# Minibinder variants against an Aspergillus ABM domain-containing protein

Target, an ABM domain-containing protein from Aspergillus: MAEIHLIATLRPAPGKAAEVHPSHFLPRFALRRSLFTDLQLRQILCETAENVEQLEPSCLTFLLTECRRPDDTIEFKVIERWASQEALEQHQHKSWLRTMYTAFDERDLLAGPEEIEMLKVISGFTTR

Starting minibinder: SRRREARRRRRKELRDAMFELKIILLRLLEEYAESGDPETAEKIRFYKKIYRAAARELKEARQ

Predicted structure:
């Protein structure tokens, strides 16, 4: 069975500075938390990486990474290697993965839909 | 309200559709990586268009 290599790109939505009216009754710290979609997205993706590590032995690589862009925005890139297409499809059917996508939508965390690049390995190695 | 309930139902429908479209797209992307078949490329474009349209509607439905 051929291994599957892919990169998923997730871009946090811009903060919503004006969505919640500042209230004299709300702490400033609590209001600021609602503006940091990159931190919320990162937290959820870290939890997913932990689930994959603990629950999916057919995932051979799962690296959550971030790239700071020249415009000072952040992109998350998840570098994945799966033992087979079947393993990747089993992953897609995990209930906690569906919960993750529901959270992205309910909290409006993504600037656009997730992007996926399927990769064909030409040369190289993963570990020594 | 009845309108708010309808919005929640539509949003769930869109999320479920996007989930299934992603599964389809992942399979087509792997087929294309192996074959380079232009018919597979055309299917990928078709399903990506639907996927992106669903994502746009999902964002609009939040309001």
């Amino acid at each position: 069975m051929a291994e599957i290599h892919l990169i998923a790109t997730l871009r946090p939505a811009p903060g919503k500075a004006a969505e919640v009216h500042p209230s004299h009754f709300l702490p400033r710290f609590a209001l600021r938390r609602s503006l940091f979609t990159d931190l919320q997205l990162r937290q959820i993706l870290c939890e997913t990486a932990e689930n994959v590590e603990q629950l999916e032995p057919s995932c051979l690589t799962f690296l959550l990474t971030e790239c700071r862009r020249p415009d000072d925005t952040i992109e998350f890139k998840v570098i994945e290697r799966w033992a087979s297409q079947e393993a990747l499809e089993q992953h897609q059917h995990k209930s906690w993965l569906r919960t993750m996508y529901t959270a992205f939508d309910e909290r409006d965390l993504l600037a656009g839909p997730e992007e996926i690049e399927m990769l064909k390995v030409i040369s190289g190695f993963t570990t020594r | 309200s009845r309108r708010r309930e309808a919005r929640r139902r539509r949003r769930k429908e869109l999320r479920d559709a996007m989930f299934e479209l992603k599964i389809i797209l992942l399979r087509l992307l792997e087929e294309y990586a192996e074959s380079g078949d232009p018919e597979t490329a055309e299917k990928i474009r078709f399903y990506k268009k639907i996927y992106r349209a669903a994502a746009r509607e999902l964002k609009e439905a939040r309001q």

Every structure and binding outcome here came from computation, not experiment.

## The helical face around target Arg98 and Asp105

Binding to the target under Asp16Glu was predicted to improve. On the binder's first helix, Asp16 had formed a salt bridge with target Arg98, whereas the longer glutamate only grazed it. Elsewhere, binder Lys22 gained a hydrogen bond to target Gln92 and stopped packing against Tyr101, and binder Leu26 reached target Leu88. The benefit may have come from this resettling. The variant became the parent, the best design so far and the basis for further replacements.

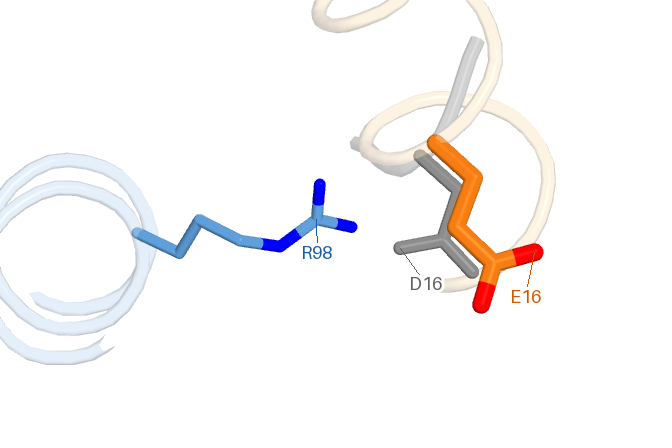
Asp16Glu beside target Arg98, with the old side chain in gray, the new one in orange and target residues in blue. Only one of the repeated predictions is pictured each time, with dashes for its possible hydrogen bonds; the text goes by what most predictions agree on, which may be fewer bonds.

For Lys49Ala, the computed result was essentially unaltered binding. Neither side chain at this position on the binder's second helix made steady contact with the target, so the lysine seemed dispensable. The parent was retained.

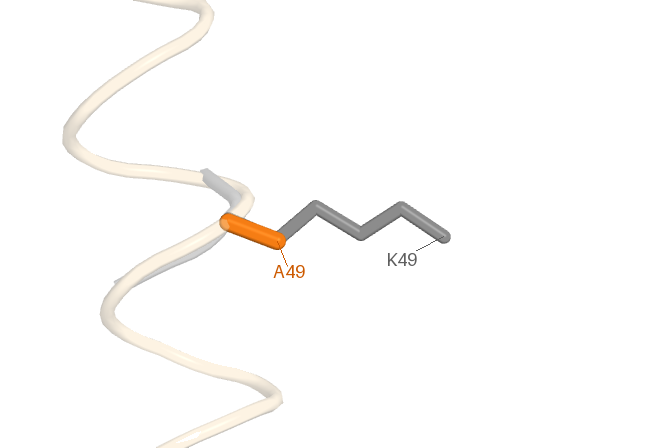
Lys49Ala, with no target residue near enough to be drawn.

Together, Arg15His, Leu29Ile, Tyr51Ala and Leu58Ala probably left the binder holding the target far less tightly. No reliable pose emerged, and the variant was dropped. In the parent, Arg15 lay against target Thr102 and paired with Asp105, while binder Leu29 covered target Ile116 and Met118. On the second helix, Tyr51 rested on target Pro113 and Leu58 on target Asp105. Losing a charge pair and shrinking large side chains could have loosened both helices, but no single replacement could be blamed.

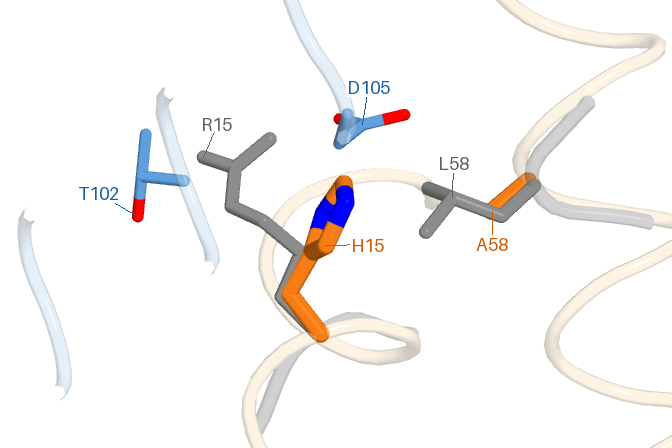
Arg15His and Leu58Ala laid onto the parent's pose, near target Thr102 and Asp105.

Arg11Leu probably made little difference to binding. Arg11, early in the first helix, had formed a salt bridge with target Asp105, while leucine found no steady partner. Binder Arg15 and Arg62 picked up target Glu106, although the second helix lost contacts with target Asp108, Leu110 and Pro113. With other arginines serving this acidic patch, Arg11 appeared expendable. The parent stayed.

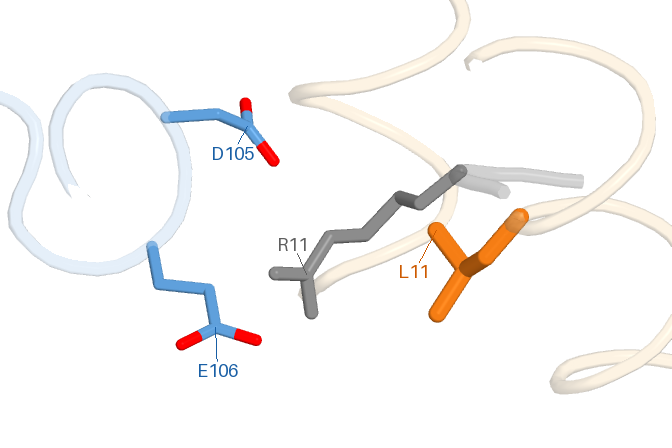
Arg11Leu near target Asp105 and Glu106.

## The target's loops, strands and Gln92 region

With Arg27His, Ala55Gly, Leu58Val and Lys59Met, the prediction made the binder far worse at holding the target. The variant could not be placed with confidence and was discarded. Binder Arg27 and Lys59 had formed salt bridges with target Glu89 and Asp108 respectively, and Lys59 also hydrogen-bonded to the target backbone at Leu110. Binder Ala55 and Leu58 had lain against target Pro113 and Asp105. Lost charges may have mattered, as may the poorer helix-forming tendencies of glycine and valine.

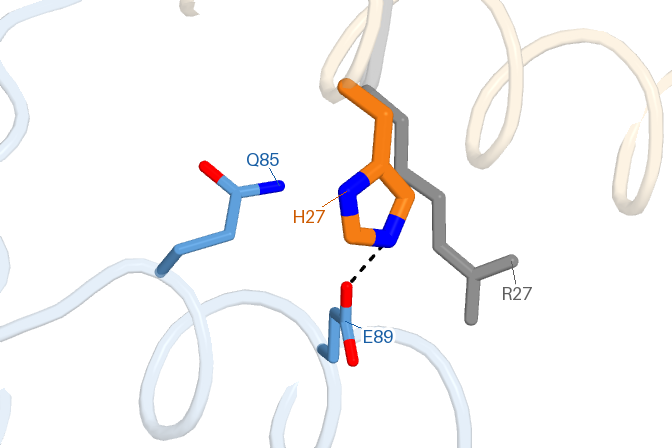
Arg27His near target Gln85 and Glu89.

Under Ala33Val, predicted binding improved. Near the far end of the first helix, alanine had only brushed target Met118 and Lys120, whereas valine packed against both and against Leu119. Its extra methyl groups plausibly filled open space where the target's strand runs into a loop. This variant became the parent.

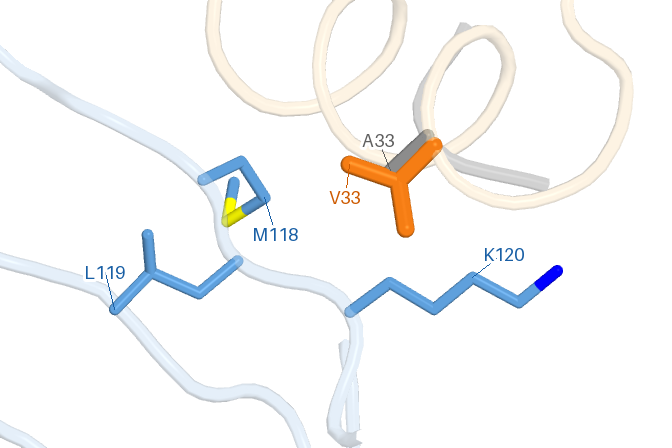
Ala33Val with target Met118, Leu119 and Lys120.

For Lys22His, computation gave much weaker binding. From the middle of the first helix, Lys22 had hydrogen-bonded to target Gln92 and Tyr101 and formed a salt bridge with Glu114. The histidine variant had no dependable pose and was not kept. Shorter and mostly uncharged, histidine presumably could not stand in for a flexible, positive side chain linking the target's helices to its loop.

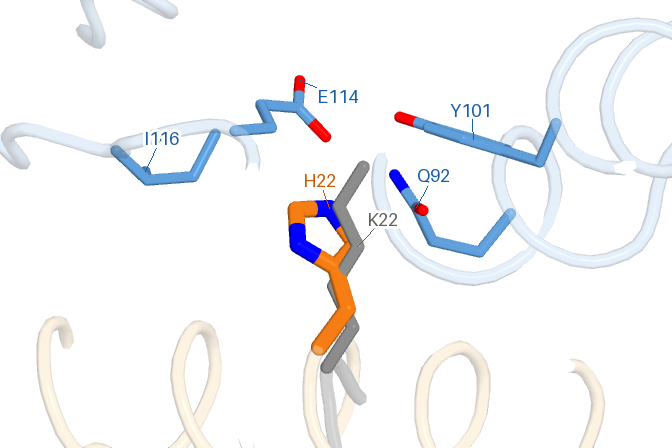
Lys22His laid onto the parent's pose, among target Gln92, Tyr101, Glu114 and Ile116.

Lys49Ala, tried now on the Val33 parent, probably left the binder attached about as tightly. As before, neither lysine nor alanine engaged the target steadily, and the replacement was not carried forward.

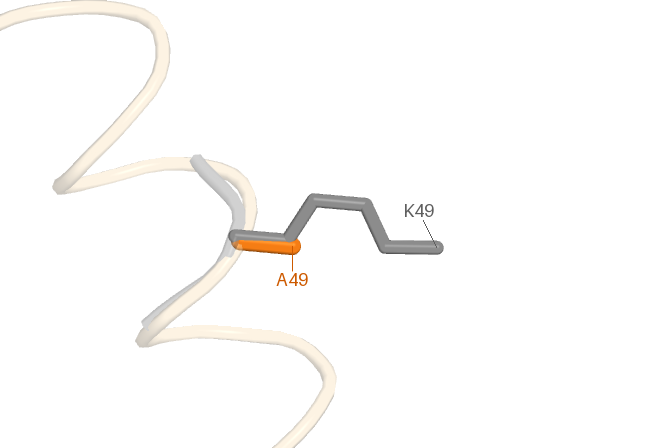
Lys49Ala, with no target residue within drawing range.

Leu26Phe probably impaired binding severely. Leu26, on the first helix, had packed against target Leu88 and Gln92. Phenylalanine kept those partners and added target Ile116 and Met118, but binder Lys22 lost its hydrogen bond to target Gln92. The rigid ring may have crowded the site and disturbed its neighbor, so broader hydrophobic contact did not mean a better fit. Leucine stayed.

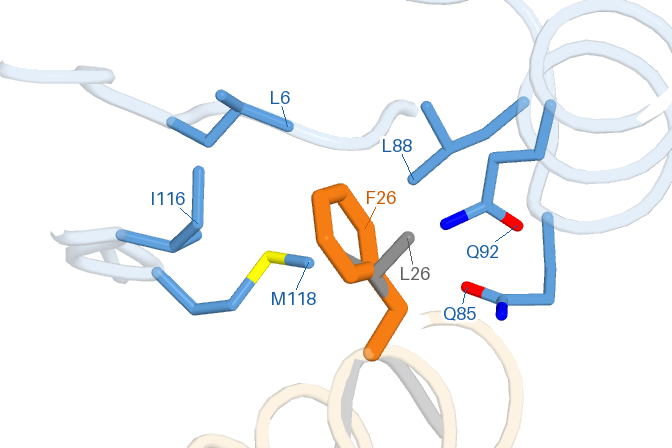
Leu26Phe among target Leu6, Gln85, Leu88, Gln92, Ile116 and Met118.

The combination of Arg11Lys, Arg15Met, Leu26Val and Arg62Thr was predicted to make the binder much worse at holding the target. It yielded no credible pose and was set aside. Binder Arg11 and Arg15 had paired with target Asp105, while binder Arg62, ending the second helix, hydrogen-bonded to the target backbone at Asp105 and Glu106 and lay against Asp108. The variant reduced the positive charge facing that patch and shortened the side chain that met target Leu88 and Gln92. Either could have contributed.

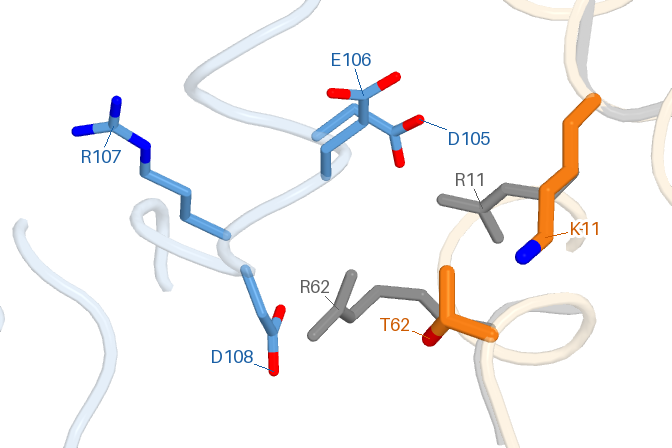
Arg62Thr and Arg11Lys laid onto the parent's pose, near target Asp105, Glu106, Arg107 and Asp108.

## The first helix along the target, and its flanks

Binding under Phe19Ile was predicted to be preserved. Binder Phe19 had packed against target Gln92, His93 and Arg98, and isoleucine kept all but His93. Binder Arg15, Lys22 and Ile23 gained contacts with target Thr102, Ile116 and Glu89 respectively. An aromatic ring was apparently not essential, but the parent was retained.

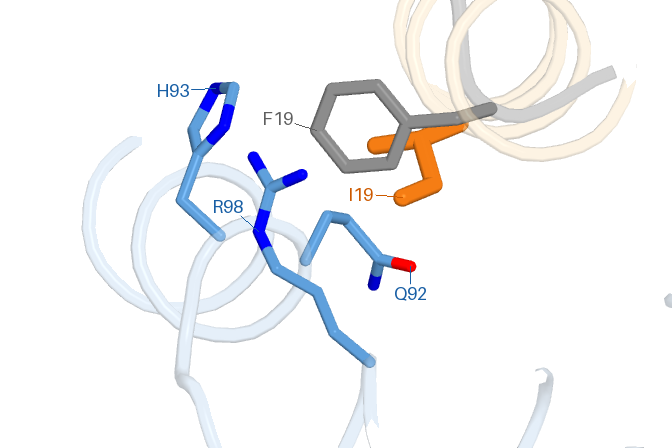
Phe19Ile with target Gln92, His93 and Arg98.

For Glu30Arg, computed binding was about unchanged. Binder Glu30 had rested on the target strand at Ile4, and arginine did the same while also reaching target Gln85. Tolerance of either charge suggested that the contact relied on the side chain's hydrocarbon stem. The replacement was not adopted at this stage.

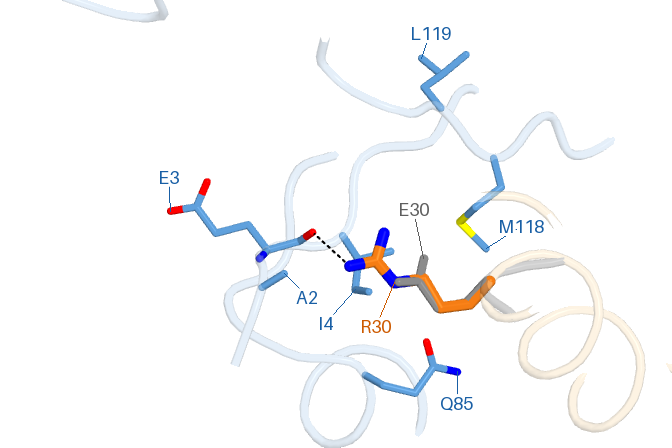
Glu30Arg near target Ala2, Glu3, Ile4, Gln85, Met118 and Leu119.

Combined, Ile23Leu, Glu30Arg, Tyr32His and Ile50Leu probably left the binder holding the target more tightly. Leu23 lay against target Gln92 as isoleucine had, Arg30 again added target Gln85, and binder Leu26 now reached target Met118. Binder positions 32 and 50 had no steady target contact before or after. Leucine suits helices better than isoleucine, which may have helped, but the contacts did not single out a cause, and Glu30Arg alone had been neutral. All four replacements entered the new parent.

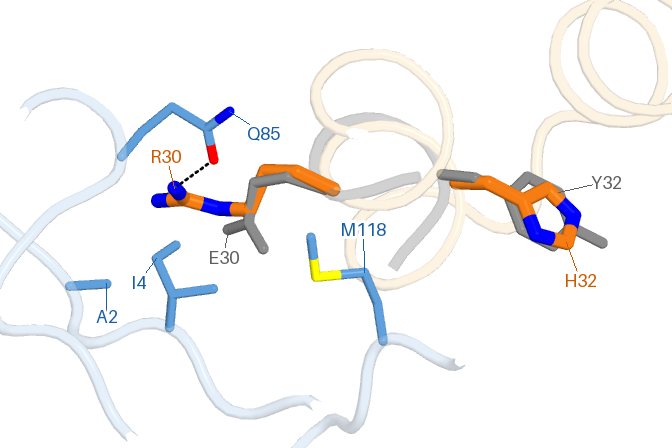
Glu30Arg and Tyr32His near target Ala2, Ile4, Gln85 and Met118.

Phe19His probably made no real difference to binding. Histidine kept phenylalanine's packing against target Gln92 and Arg98 and met His93 through a hydrogen bond instead. Binder Arg11 also formed a salt bridge with target Asp105. A polar ring seemed able to cover this site adequately, and the parent stayed.

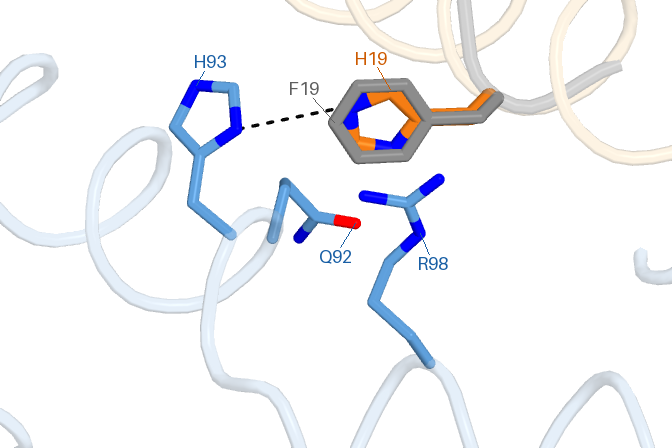
Phe19His with target Gln92, His93 and Arg98.

With Arg15Phe, Phe19Thr, Leu26Arg and Arg62Asn, the binder was predicted to be far worse at holding the target. No trustworthy pose was found, and the variant was dropped. It removed the salt bridges from binder Arg15 to target Asp105 and from binder Arg62 to target Asp105 and Asp108. It also shrank the side chain covering target Gln92, His93 and Arg98, and put a charge where binder Leu26 had met target Leu88 and Met118. These effects could not be separated.

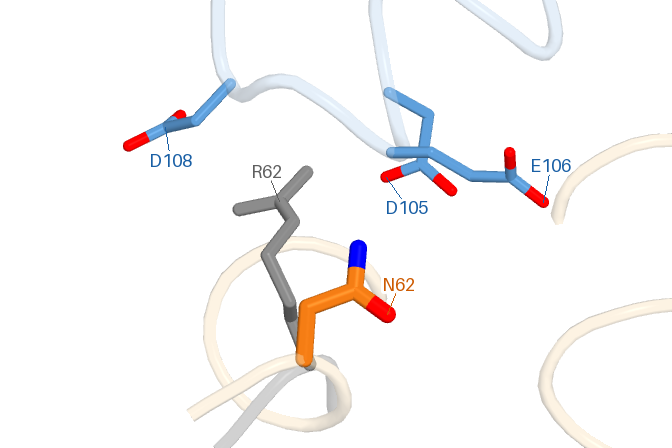
Arg62Asn laid onto the parent's pose, near target Asp105, Glu106 and Asp108.

Under Glu16Asp, Phe19Gln, Leu29Met and Arg45Lys, predicted binding was impaired. Either acid at binder position 16 paired with target Arg98, Met29 covered target Ile116 and Met118 as leucine had, and binder position 45 stayed out of steady contact. Gln19 traded phenylalanine's packing for hydrogen bonds to target Arg98 and the Gln92 backbone, while binder Leu26 shifted from target Met118 to Ile116. Lost packing was a plausible cause, but the variant also reversed the earlier Asp16Glu. It was not kept.

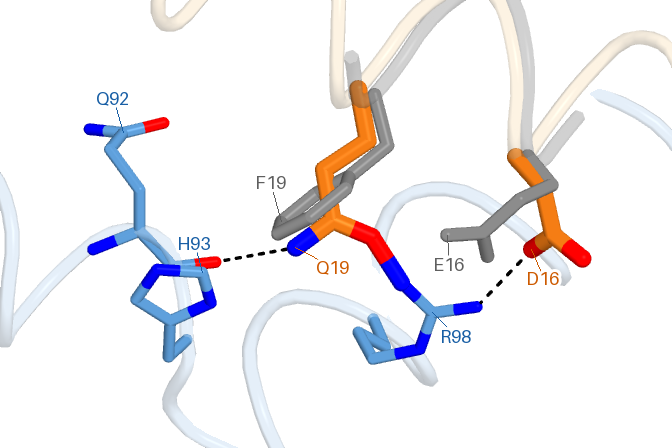
Phe19Gln and Glu16Asp with target Gln92, His93 and Arg98.

For Phe19Asn, the computed outcome was much weaker binding. Where phenylalanine had covered target Gln92, His93 and Arg98, asparagine only skimmed Arg98 and Tyr101. Binder Leu26 lost target Met118, although binder Lys22 gained packing against target Gln92. Since isoleucine and histidine had both been tolerated, the site seemed to need enough surface to pack, whether or not the side chain was polar. Phenylalanine stayed.

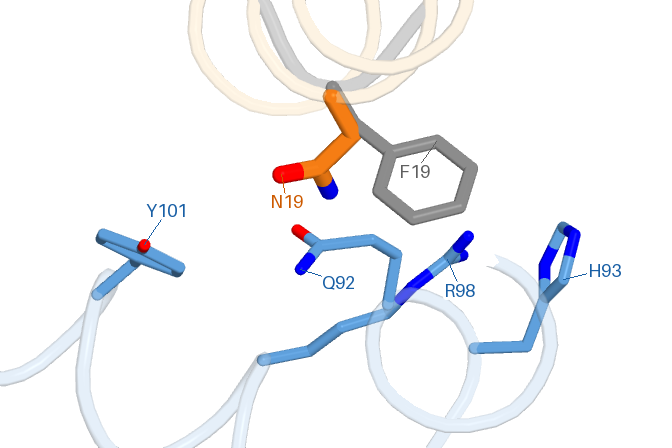
Phe19Asn near target Gln92, His93, Arg98 and Tyr101.

Arg15Tyr probably left the binder attached about as tightly. Tyrosine kept arginine's packing against target Thr102 and Asp105 and replaced the Asp105 salt bridge with a hydrogen bond, while binder Arg11 paired with that aspartate, perhaps compensating. Binder Phe19 gave up target Gln92 and His93 but gained Tyr101, binder Lys22 packed against target Gln92, and binder Ala55 left target Pro113. The parent was retained.

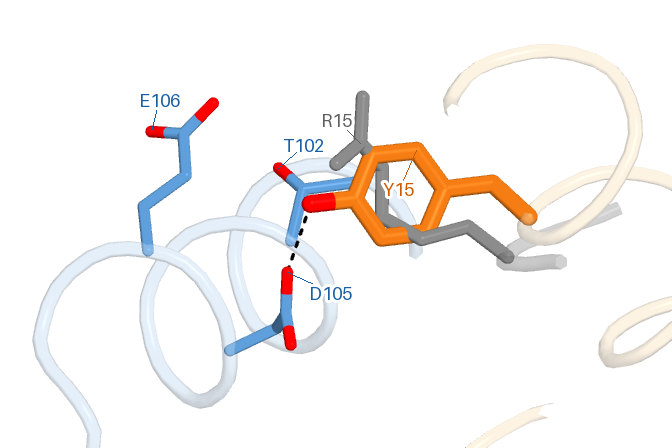
Arg15Tyr with target Thr102, Asp105 and Glu106.

## The whole interface

The best design carried Asp16Glu, Ile23Leu, Glu30Arg, Tyr32His, Ala33Val and Ile50Leu. Its interface was modelled with confidence, and it was predicted to bind far better than the starting minibinder.

Final sequence: SRRREARRRRRKELREAMFELKLILLRLLREHVESGDPETAEKIRFYKKLYRAAARELKEARQ

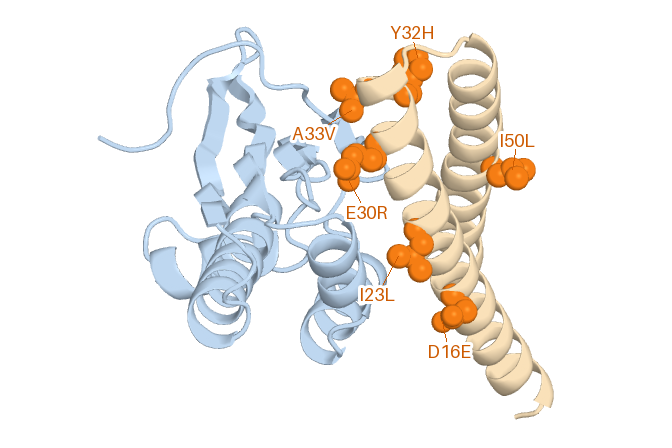
The final complex, with the target in pale blue, the binder in pale orange and side chains that differ from the start as orange spheres.

The predictions favored a first helix anchored by Lys22, whose long, positive side chain joined target Gln92, Tyr101 and Glu114. Beside it, they favored leucine at binder position 26, against target Leu88, Gln92 and Met118, and a side chain large enough to pack at position 19, where phenylalanine, isoleucine and histidine all served. Valine did better than alanine at position 33, against target Met118 to Lys120. Glutamate did better than aspartate at position 16, and paired with target Arg98 in the final model.

The favored design also kept Leu29 over target Ile116 and Met118, Tyr51 and Ala55 over Pro113, and Leu58 against Asp105, with binder Arg15, Lys59 and Arg62 facing the acidic patch at target Asp105 and Asp108. Apart from Arg15, which tolerated tyrosine, these were changed only in combinations, so their individual importance remained uncertain. Binder positions 11, 30 and 49 appeared permissive.

The predictions argued most directly against histidine at binder position 22, phenylalanine at 26 and asparagine at 19. They also disfavored stripping several charge pairs or packing side chains at once, especially across both helices.